# Changing a minibinder against ADP-ribose pyrophosphatase

The target is an ADP-ribose pyrophosphatase from Cytophagales, possibly a single domain of the protein.

Target sequence: MEKQVEVTVSAIIFNSKHEVLLCQSSKWNNQWVIPGGHVEYSEKLEDALKREVLEETGLNVRDISIASLQESIDSDSFHQPRHMLFIDYFCNTDEVDVQLNDEADRFEWVD

Starting binder, 84 residues: MSNMDRVIKILLREAKELMRENKESGVTRKVEIEVNGEKFRAYLLLIENIFGFRSVVAVIVDESGRTVYAFFKESGSVIVRAVD

The site consists mostly of strands. It includes the target's hydrophobic I12, F14, V20, F86 and F90, its polar H18, and the stretches Q31–I34 and A67–Q70. The binder meets it with strands and loops.

All structures and outcomes here are model predictions, untested by experiment. Each mutant is built from, and compared with, the best design so far, called the working design.

## 1. T28L and I50Y

This mutant is predicted to bind worse. Binder L28 rests against target D111, which threonine only grazes. In a binder loop, Y50 keeps isoleucine's contacts with target W28 and V33, reaches G36 and hydrogen-bonds to E56. The added contacts do not explain the decline.

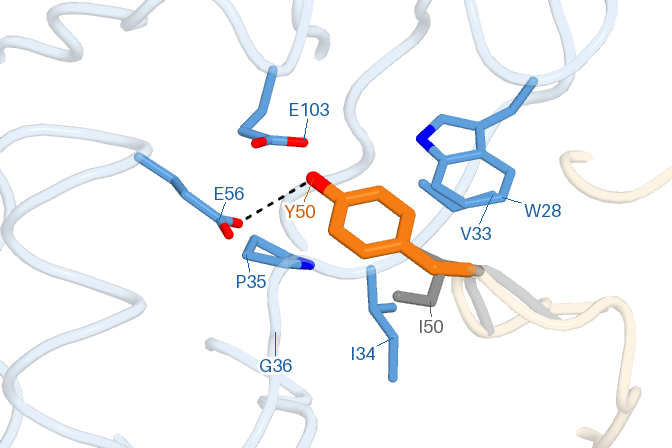
I50Y near target W28, V33 and E56, with the old side chain gray, the new one orange and target residues blue. Throughout, dashed lines are the polar contacts of just the one model drawn; the text follows the consensus of the predictions, so the two can differ.

## 2. L45W and I47K

Together these changes are predicted to be severely damaging. In the working design's second strand, L45 lies against target V20 and V110, and I47 against I12 and I34. The mutant cannot be placed reliably. Extra bulk and a charge plausibly suit this hydrophobic patch poorly.

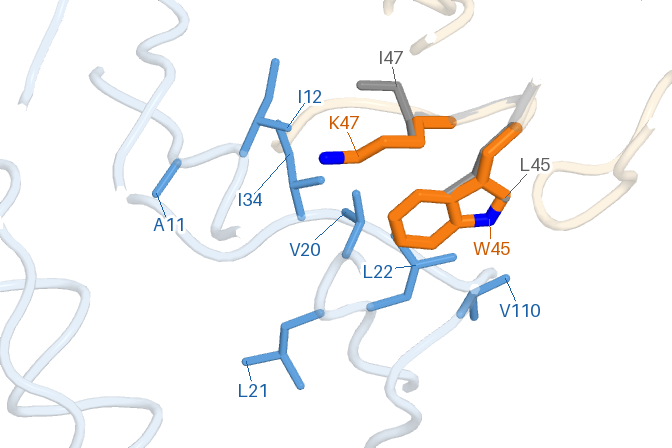
L45W and I47K laid onto the earlier pose, near target I12, V20, I34 and V110.

## 3. T28L, N49Q and Y69W

The mutant scores far below the working design, and its binding position is uncertain. Binder T28 and N49 are marginal contacts, whereas Y69, in strand 4, lies against target F14, H18 and F90 and hydrogen-bonds to H18. Replacing that tyrosine is a plausible cause, though not an isolated one.

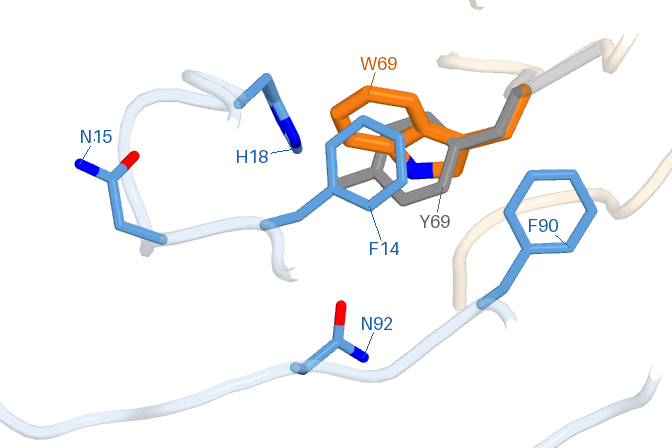
Y69W laid onto the earlier pose, near target F14, H18 and F90.

## 4. I47V and Y69L

This pair is predicted to be damaging. The shorter binder V47 keeps target I34 but loses I12. Binder L69 retains target F14 and F90 but has no hydroxyl to bond with H18, and binder V59 and T67 also lose H18. Either change could be responsible.

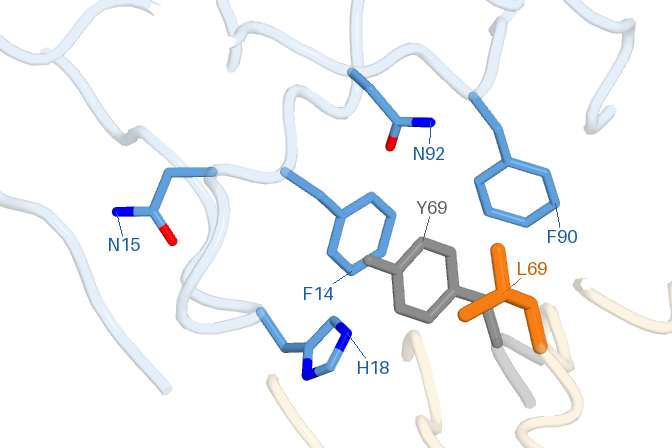
Y69L beside target F14, H18 and F90.

## 5. A70G

The change is predicted to be tolerated, with no clear gain, so it is not kept. Alanine and glycine at this strand 4 position both merely brush target F90, suggesting that the methyl group contributes little.

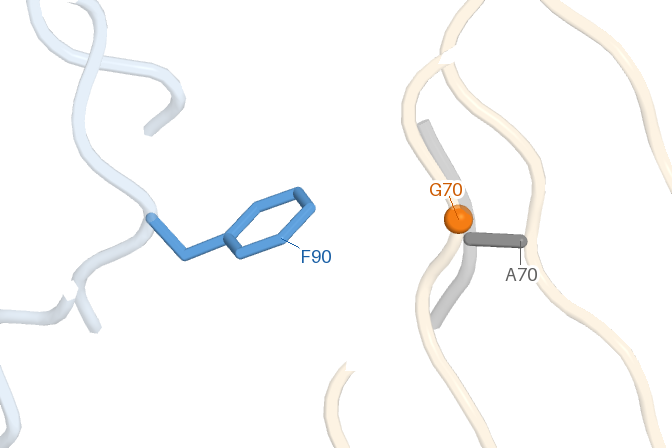
A70G beside target F90.

## 6. I47L, A70K and F71W

These changes are predicted to weaken binding. Binder L47 preserves the contacts with target I12 and I34, while K70 finds no lasting partner. Binder F71 touches target I12, A67, S68 and F90, but W71 keeps only S68, perhaps because the larger ring fits poorly. Binder Y69 also loses target H18.

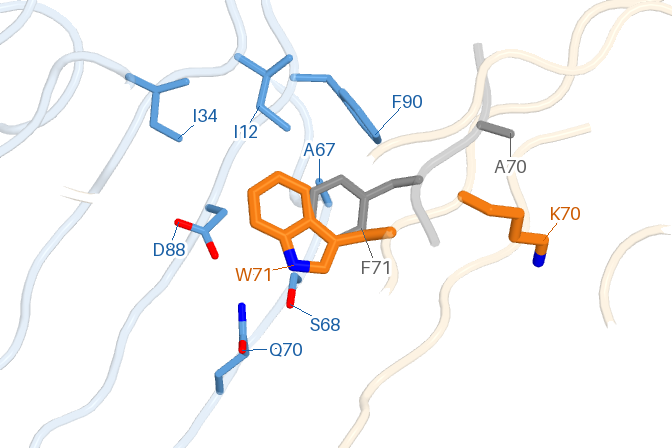
F71W and A70K near target I12, A67, S68 and F90.

## 7. L45N, I50V and F53A

This combination scores below the working design. Binder N45 hydrogen-bonds to the backbone of target D111 but loses V20, while V50 still meets target W28 and V33. In binder strand 3, alanine gives up F53's contacts with target S72 and F86. Reduced hydrophobic coverage may outweigh the new bond.

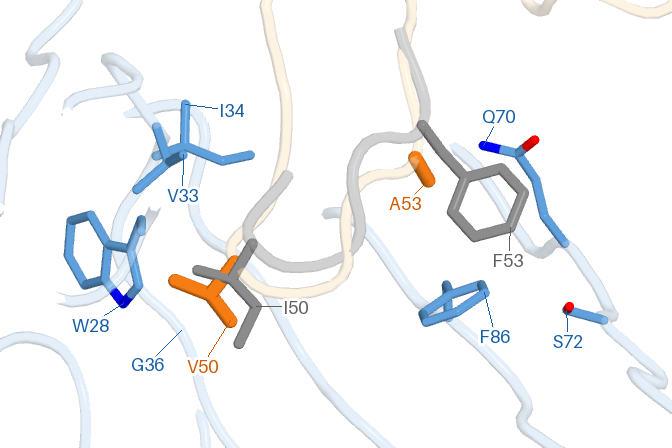
I50V and F53A near target W28, V33, S72 and F86.

## 8. L45W

Alone, L45W is predicted to bind worse. Tryptophan keeps target V20 and V110, adds F14 and D111, and hydrogen-bonds to the V110 backbone. However, binder Y69 loses packing against target H18, and binder R81 loses its bond to target D63's backbone, so the bulk may shift the interface. The steeper fall in mutant 2 suggests that I47K adds harm there.

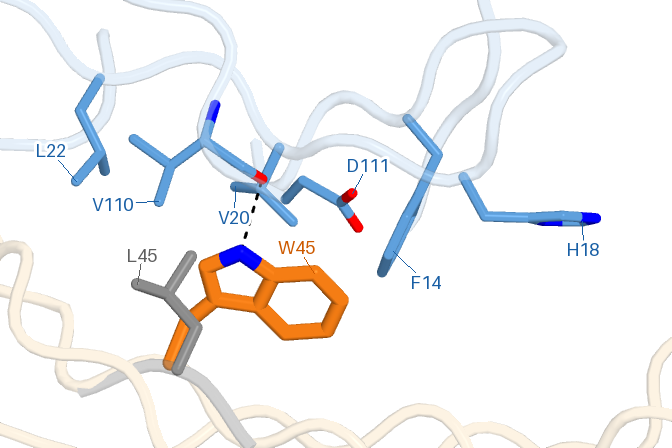
L45W among target F14, V20, V110 and D111.

## 9. F53I, F71N and I79N

This mutant is predicted to bind far better and becomes the working design. Binder I53 keeps target F86 but releases S72. Binder N71 gives up target I12 and S68, retains A67 and F90, and hydrogen-bonds to the A67 backbone, as binder K73 now does too. In strand 5, N79 touches target A67 as isoleucine does.

Backbone groups along a strand's edge can offer partners for an amide, which may explain the gain, but no single change can be credited.

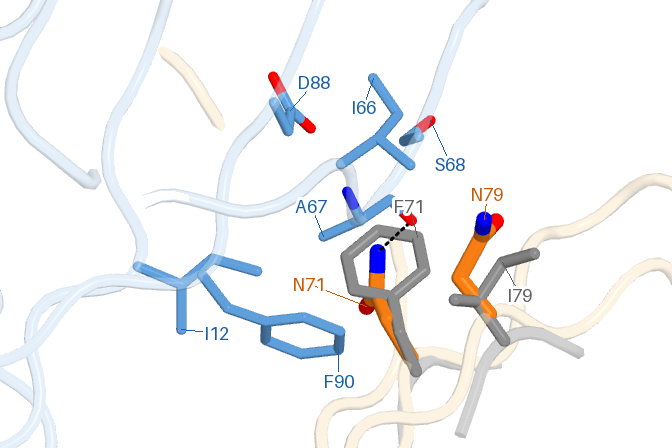
F71N and I79N near target A67, S68 and F90.

## 10. I53V and N79D

Both changes together are predicted to be tolerated, without displacing the working design. Binder V53 still meets target F86, and D79 still meets target A67. These positions appear to accept a shorter side chain and a negative charge, respectively.

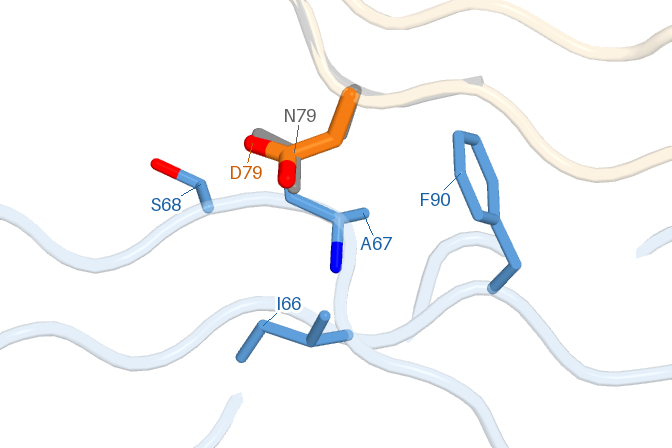
N79D beside target A67.

## 11. I53L and K73S

The mutant scores about level with the working design and is not kept. Binder L53 touches target Q70 as well as F86. Binder S73 keeps target Q70 but loses lysine's S68 contact and A67 backbone bond. Binder N79 now bonds to that backbone, possibly compensating.

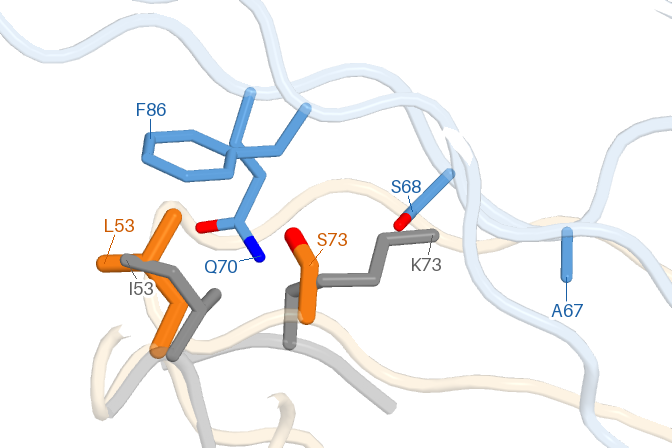
K73S and I53L near target A67, S68, Q70 and F86.

## 12. S25G

Predicted binding is essentially unchanged, and serine stays. Glycine removes this binder loop's hydrogen bond to the backbone of target W32, leaving only a glancing contact. That bond seems dispensable.

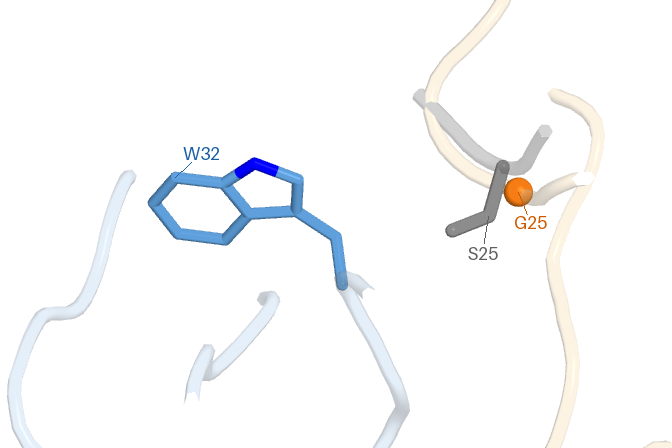
S25G beside target W32.

## 13. E48M, F51L and Y69T

This set is predicted to be damaging. Binder M48 retains the backbone pairing with target I34 and adds contact with Q31 and V33. Binder L51 keeps target T8, M84 and F86 but loses H38. Binder T69 keeps target F14 and F90 but loses tyrosine's hydrogen bonds to H18 and N92. Replacing Y69 again accompanies a decline, though other changes may contribute.

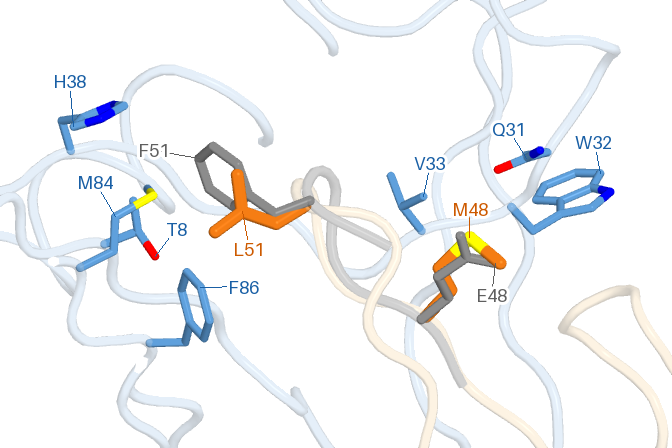
F51L and E48M near target Q31, V33, H38, M84 and F86.

## 14. I50M, A70I and V80I

These changes are predicted to make binding far worse. Binder M50 keeps target W28 but trades V33 for G36. Binder I70 still only skims target F90, while I80 moves from grazing F90 to meeting target A67. Binder V57 and V59 lose target F14 and H18, respectively. A shifted fit is possible, but the cause remains unclear.

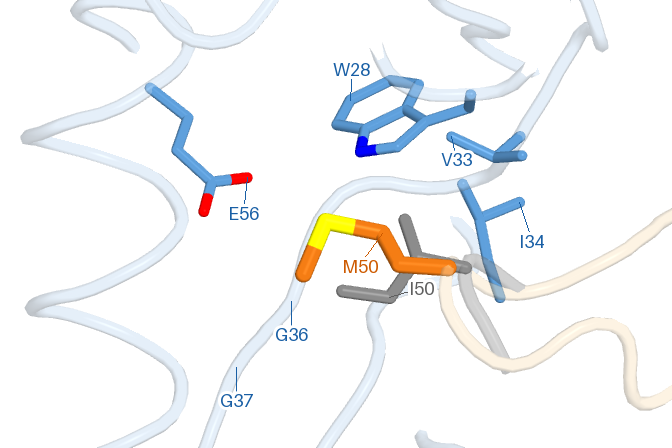
I50M near target W28, V33 and G36.

## 15. S25A and E48Q

The pair is predicted to be advantageous and joins the working design. Binder A25 gives up the bond to target W32's backbone. Binder Q48 keeps the backbone pairing with target I34, adds hydrogen bonds to Q31 and the W32 backbone, and lies against V33. Unlike glutamate, glutamine's side chain can donate hydrogen bonds, making it the likelier contributor, although it is not tested alone.

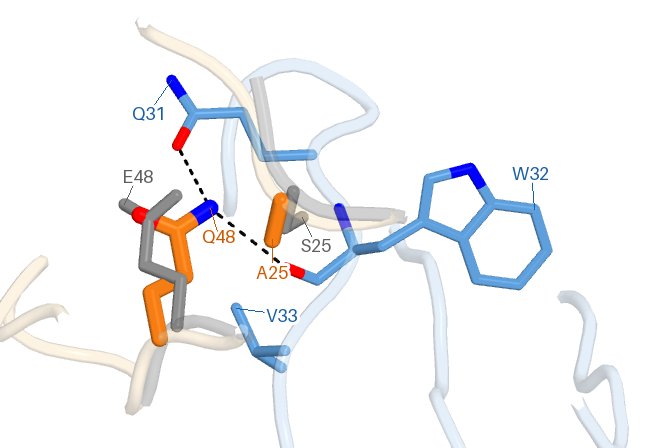
E48Q and S25A beside target Q31, W32 and V33.

## 16. V59T

This change scores above the working design and is kept. In binder strand 3, threonine contacts target H18 just as valine does, and binder V57 gains target I12. A similarly shaped but more polar side chain may suit the histidine, though no new hydrogen bond appears.

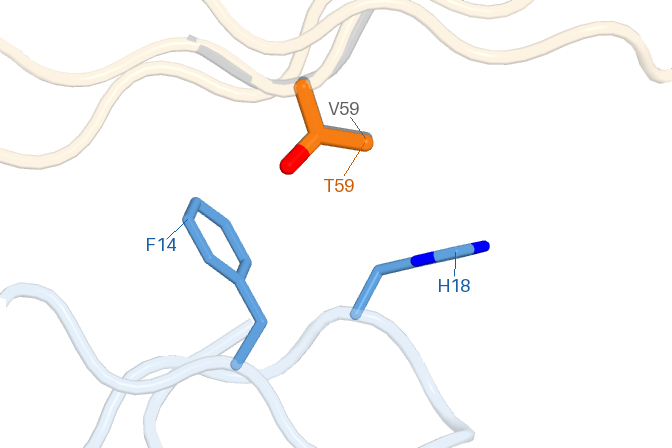
V59T beside target F14 and H18.

## The final design and the target's preferences

The best design carries S25A, E48Q, F53I, V59T, F71N and I79N. It is predicted to bind far better than the starting binder, with a confidently modelled interface.

Final sequence: MSNMDRVIKILLREAKELMRENKEAGVTRKVEIEVNGEKFRAYLLLIQNIFGIRSVVATIVDESGRTVYANFKESGSVNVRAVD

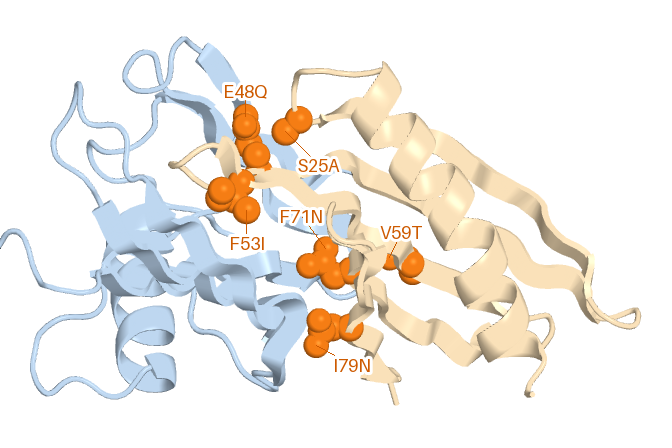
The final complex, with the target pale blue, the binder pale orange and side chains differing from the start as orange spheres.

The predictions favor moderately sized hydrophobic side chains over the target's nonpolar patches: binder L45 against V20, L22 and V110, I47 against I12 and I34, I50 against W28 and V33, and V57 against I12 and F14. Target F86 is covered by binder F51 and by position 53, where isoleucine, valine and leucine all appear acceptable.

Polar groups are favored where backbone or polar partners are available: binder Q48 along target Q31–I34, N71 at the target A67 backbone, and T59 beside target H18. Binder Y69 combines ring packing on target F14 and F90 with a bond to H18, and every mutant replacing it scores lower. Binder R81 bonds to target D63 and N92, while positions 25, 73 and 79 look more permissive.

The predictions argue against tryptophan at binder position 45. Less certainly, because the changes come in combinations, they disfavor lysine at 47, tyrosine or methionine at 50, large residues at 70 and tryptophan at 71. Extra contacts alone do not reliably improve predicted binding to this target.